A tryptophan on a helix sits amid the binding site of this target, a bacterial ASCH domain-containing protein.

Target sequence: MVFLHGSYDPHPAGRRLTPQPDRAEAWEGLEFVRVLERYRPAWGIPHAEAVFLCEDPDHLDPCGAPLDHVVEVSPEGAFTRHDQNWISRICCLLDDHTPDHPEIARAAEAYWAGHPHPDGPVWEIRCRSALVTRARPDLSLNDLEMNF

Starting binder, 93 residues: MSEKVKISRIRAMVFDSPDEENPRRTYFIEVEVDSEEQKELFEENVEEVMEAYLSLVEDEEFESKVKEVIPFESNGRINLIVVLKVRILLKKR

Structures and outcomes alike are computed, so each binding change reflects a model's judgment of the interface rather than a measurement. Each variant is made from the incumbent, the best design so far, and all swaps are in the binder.

## Variant 1

Lysine 4, glutamate 68 and glutamate 73 change to isoleucine, and tyrosine 53 to tryptophan. Tyr53 rests against target Met146 and Phe148, while the others only graze the target. Does this give the target a stronger partner?

Result: No, a far weaker one is predicted. The binder cannot be placed reliably, and no single swap can be blamed.

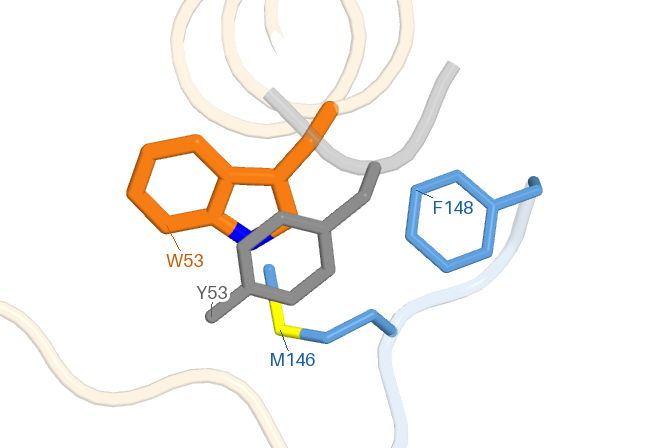
Tyrosine 53 to tryptophan near target Met146 and Phe148, with the old side chain gray, the new orange and target residues blue. Each close-up shows one of several predicted models, with close polar atoms joined by dashes; the text follows the consensus of the predictions, so the two can differ.

## Variant 2

Binder Lys6 pairs with target Glu145, and Ile10 touches target Met146. Binder Arg11 lies along target Tyr8 and Gly64 to Leu67, bonding to Asp61 and Ala65. Binder Phe28 covers target Trp27, Leu30, Phe32 and Cys91. What happens to affinity on swapping lysine 6 to methionine, isoleucine 10 to phenylalanine, arginine 11 to histidine and phenylalanine 28 to glutamine?

Result: Predicted affinity falls sharply. The salt bridges to target Glu145 and Asp61 vanish, and Gln28 reaches only target Phe32. Uncovering that hydrophobic patch may contribute, though no swap is isolated.

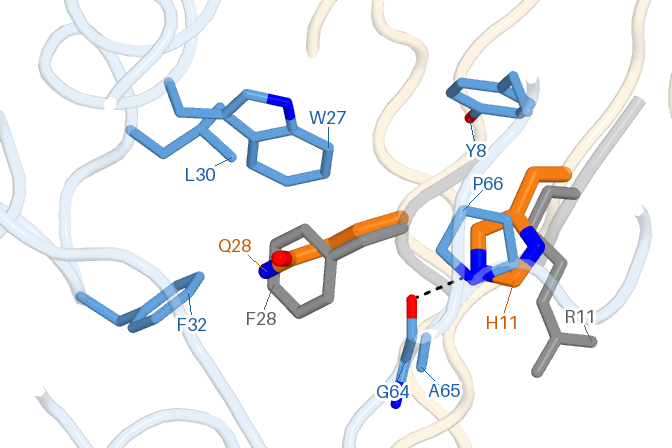
Arginine 11 to histidine and phenylalanine 28 to glutamine, with target Tyr8, Trp27, Phe32 and Gly64.

## Variant 3

Binder Ile7 touches target Met146 and Phe148, with a backbone hydrogen bond to the former. Does isoleucine 7 to valine make a better binder?

Result: No, it is predicted to be much the same. Valine keeps the bond and the Phe148 contact, suggesting that its lost packing against Met146 is dispensable.

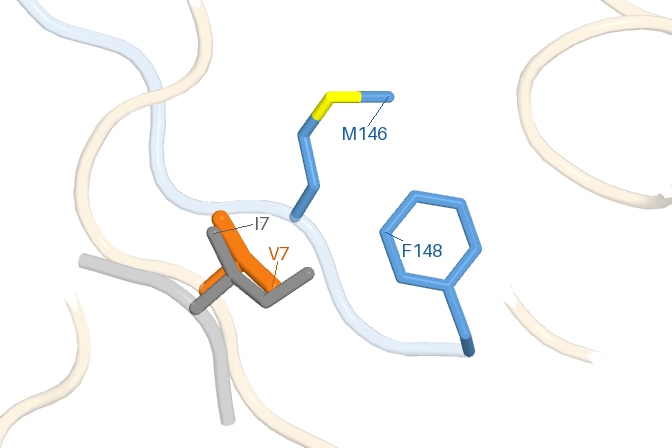
Isoleucine 7 to valine, with target Met146 and Phe148.

## Variant 4

Binder Glu30 hydrogen-bonds to target Tyr8 and Trp27 and forms a salt bridge with target Arg23. What is the expected outcome of glutamate 30 to arginine?

Result: Probably greatly diminished binding. Arginine touches Tyr8 but loses those bonds and brings positive charge near Arg23, which likely explains the drop. Binder Arg11 also trades target Asp61 for Asp68 and Asp143.

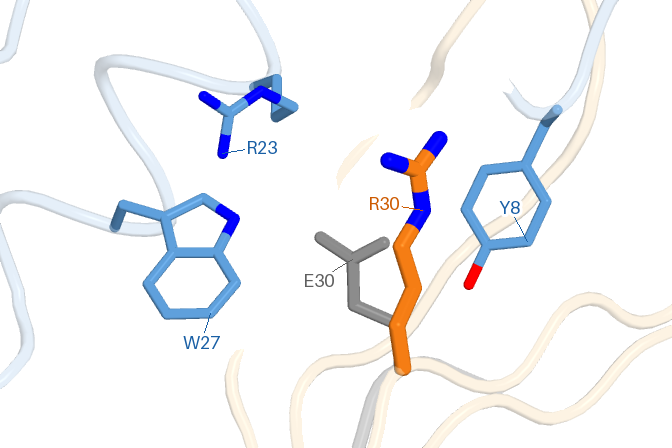
Glutamate 30 to arginine, with target Tyr8, Arg23 and Trp27.

## Variant 5

The incumbent still has Ile7 against target Met146 and Phe148. Would isoleucine 7 to leucine strengthen its grip?

Result: No, modelled binding stays roughly where it was. Like valine, leucine retains the backbone bond and the Phe148 contact, so exact branching seems unimportant.

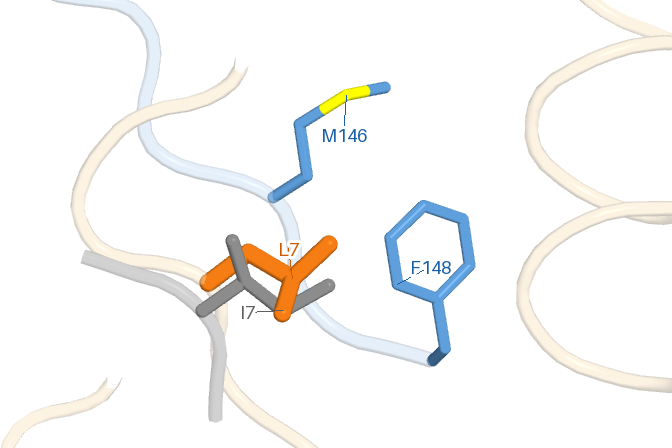
Isoleucine 7 to leucine, with target Met146 and Phe148.

## Variant 6

Binder Glu30 bonds to target Tyr8, Arg23 and Trp27, and Tyr53 meets target Met146 and Phe148. Binder Ile70 covers target Ala26, Gly29 and Leu30, and binder Glu68 skims the last two. Following glutamate 30 to arginine, tyrosine 53 to threonine, glutamate 68 to aspartate and isoleucine 70 to alanine, how does binding compare with the incumbent's?

Result: It is predicted to be far worse. Arg30 again loses glutamate's bonds, Thr53 keeps only target Phe148, and Asp68 and Ala70 hardly reach the target. Variant 4 suggests the charge reversal could suffice.

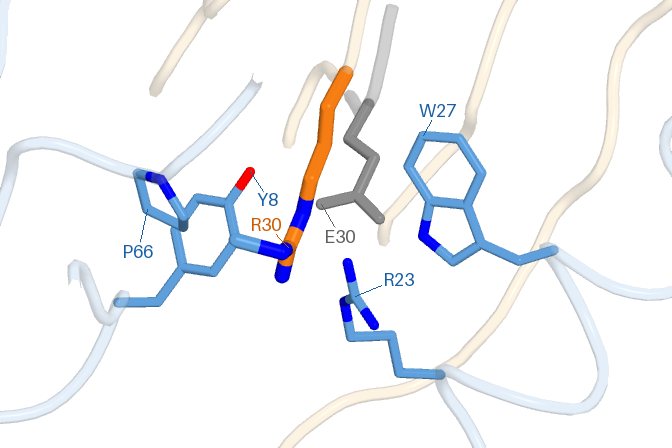
Glutamate 30 to arginine, with target Tyr8, Arg23, Trp27 and Pro66.

## Variant 7

Binder Ile10 leans on target Met146. Does isoleucine 10 to arginine give the target a stronger partner?

Result: No, an equivalent one is predicted. Arginine merely brushes target Tyr8, Asp143 and Leu144, while binder Arg11 exchanges its bonds to target Asp61 and Ala65 for one to Gly64. The lost contacts appear replaceable.

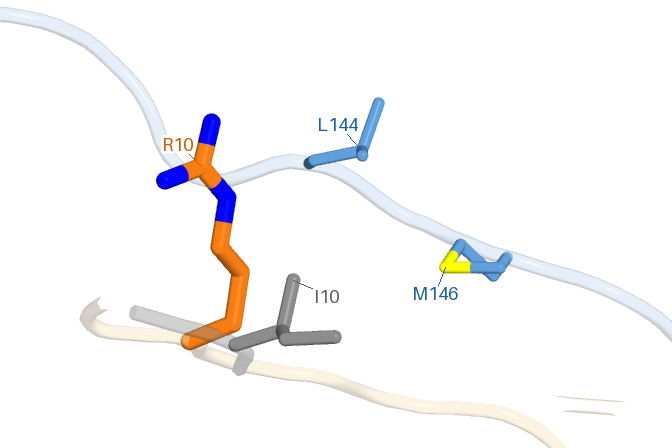
Isoleucine 10 to arginine, with target Leu144 and Met146.

## Variant 8

Binder Phe28 nestles among target Trp27, Leu30, Phe32 and Cys91. What happens to affinity with phenylalanine 28 to aspartate?

Result: Computed affinity falls steeply. No dependable arrangement of the complex emerges, but a short, charged side chain probably suits this oily patch poorly, since burying it costs its contact with water.

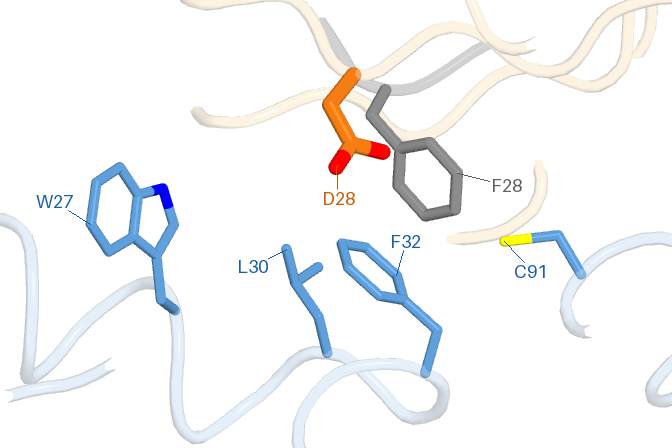
Phenylalanine 28 to aspartate, with target Trp27, Leu30, Phe32 and Cys91.

## Variant 9

In the starting design, still the incumbent, Phe15 lies against target Gln84, Ile87 and Ser88. Does phenylalanine 15 to leucine make a better binder?

Result: Yes, according to the prediction, and this becomes the incumbent. Leucine keeps Ile87 and Ser88 and exchanges Gln84 for target Cys91, perhaps a better match for a nonpolar side chain.

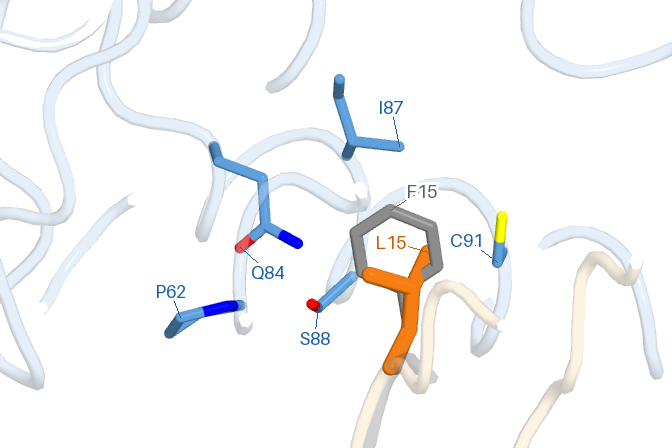
Phenylalanine 15 to leucine, with target Gln84, Ile87, Ser88 and Cys91.

## Variant 10

Binder Arg11 contacts target Tyr8, Asp61 and Gly64 to Leu67, and Leu15 meets target Ile87, Ser88 and Cys91. Binder Asn79 has no lasting contact, while Ile81 touches target Ala26, Trp27 and Leu30. What is expected from arginine 11 to asparagine, leucine 15 to phenylalanine, asparagine 79 to phenylalanine and isoleucine 81 to leucine?

Result: Probably improved binding, and all four swaps enter the new incumbent. Asn11 hydrogen-bonds to the backbone of target Gly64, and both it and Phe79 touch target Tyr8. Leu81 keeps isoleucine's partners, and the restored Phe15 adds target Cys91 to its original contacts. Aromatic packing around Tyr8 may help, but the credit cannot be divided.

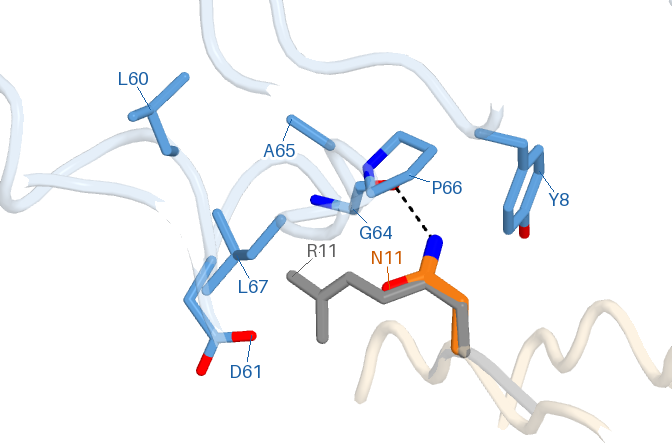
Arginine 11 to asparagine, with target Tyr8, Asp61 and Gly64 to Leu67.

## Variant 11

Binder Ser74 only grazes target Gln20. Would serine 74 to arginine strengthen the grip?

Result: No, the modelled grip weakens, and the swap is dropped. Arginine gains a salt bridge with target Asp9 and a hydrogen bond to Gln20, so the contacts do not explain the loss.

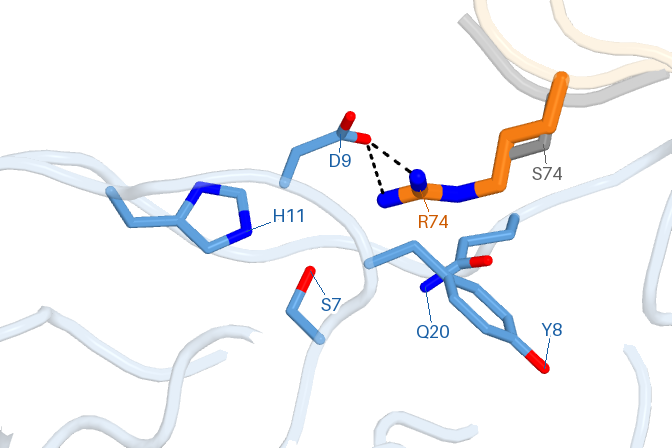
Serine 74 to arginine, with target Asp9 and Gln20.

## Variant 12

Binder Ile7 now touches target Phe148 and retains its backbone bond to target Met146. Following isoleucine 7 to valine, how does the binder compare with the incumbent?

Result: It is predicted to bind comparably. Both interactions survive, which likely explains the tolerance, and the incumbent stands.

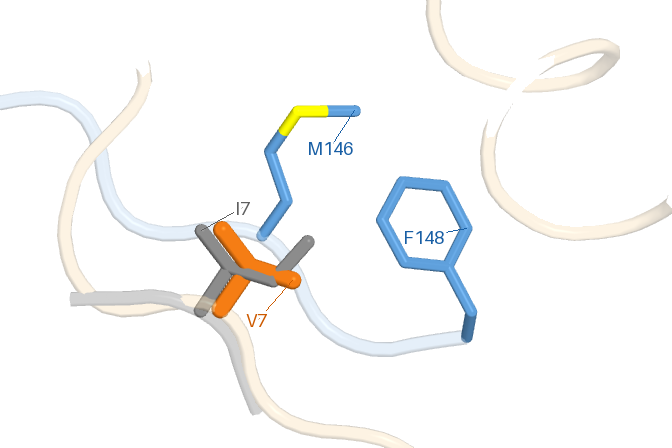
Isoleucine 7 to valine, with target Met146 and Phe148.

## Variant 13

Binder Ser2 sits in a loop without lasting target contact. Does serine 2 to alanine give the target a stronger partner?

Result: No, an equivalent one is computed, and serine stays. Alanine also finds no partner, so the position seems peripheral.

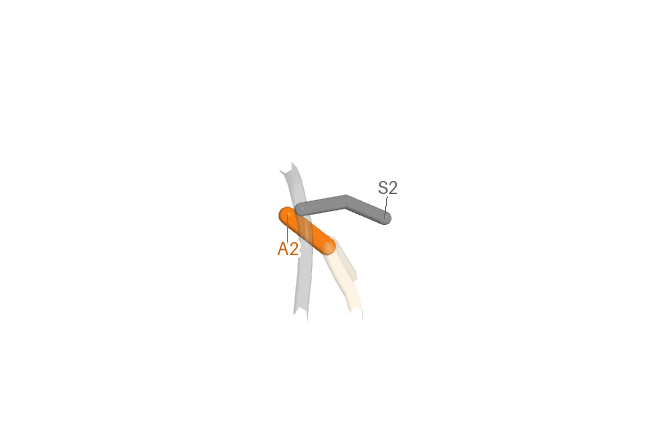
Serine 2 to alanine, with no target residue near enough to draw.

## Variant 14

Binder Ser8 skims target Leu144 and Glu145. What happens to affinity with serine 8 to proline?

Result: Predicted affinity holds steady, and the incumbent remains. Proline often disrupts strands, but here it keeps the same faint contacts and appears to be accommodated.

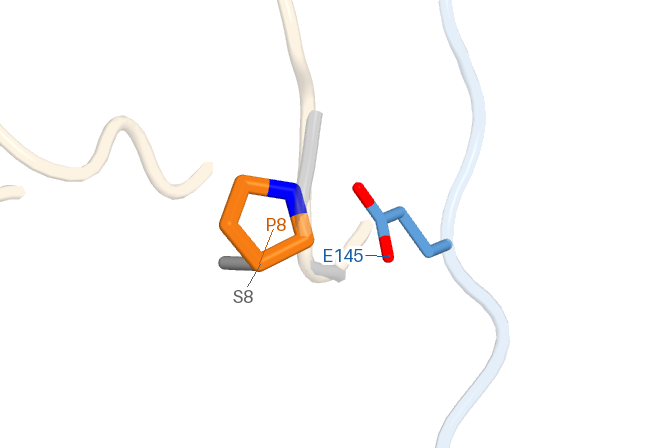
Serine 8 to proline, with target Glu145.

## Variant 15

Binder Lys6 lies against target Glu145 and forms a salt bridge with it. Does lysine 6 to isoleucine make a better binder?

Result: No, predicted binding is about the same, so lysine stays. Isoleucine still touches Glu145 without pairing charges, suggesting that the bridge adds little.

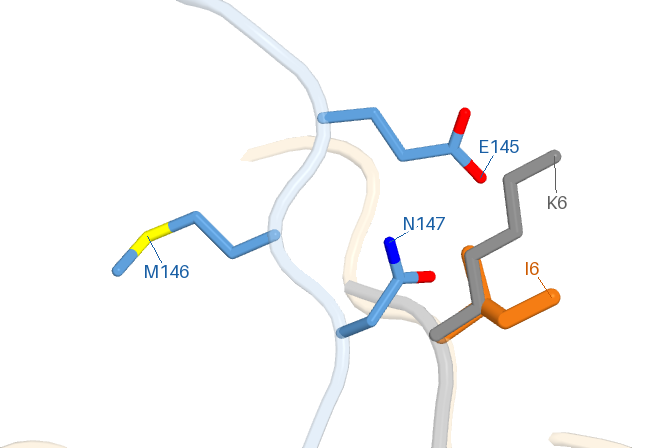
Lysine 6 to isoleucine, with target Glu145, Met146 and Asn147.

## What the target wants

The best design is variant 10, predicted to bind far better than the start. Its net swaps are arginine 11 to asparagine, asparagine 79 to phenylalanine and isoleucine 81 to leucine.

Final sequence: MSEKVKISRINAMVFDSPDEENPRRTYFIEVEVDSEEQKELFEENVEEVMEAYLSLVEDEEFESKVKEVIPFESNGRIFLLVVLKVRILLKKR

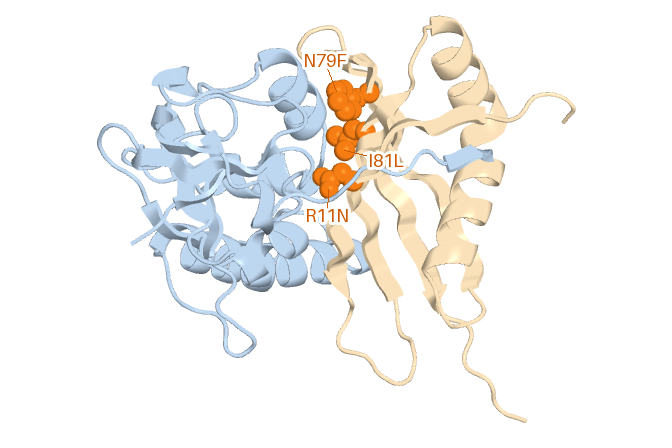
The final complex, with the target pale blue, the binder pale orange and side chains that differ from the start as orange spheres.

The predictions favor glutamate at binder position 30, facing target Tyr8, Arg23 and Trp27, and a large hydrophobic side chain at binder position 28, covering target Trp27, Leu30, Phe32 and Cys91. They also favor binder Asn11, Phe79 and Leu81 as a group, and a nonpolar residue at position 15 that reaches target Cys91.

The binder's first strand pairs with the backbone of target Met146 and Phe148 and tolerates several side chains, including isoleucine, valine or leucine at position 7. In the binder, the predictions argue against positive charge at 30, aspartate and possibly other polar residues at 28, and arginine at 74, however attractive its new bonds look.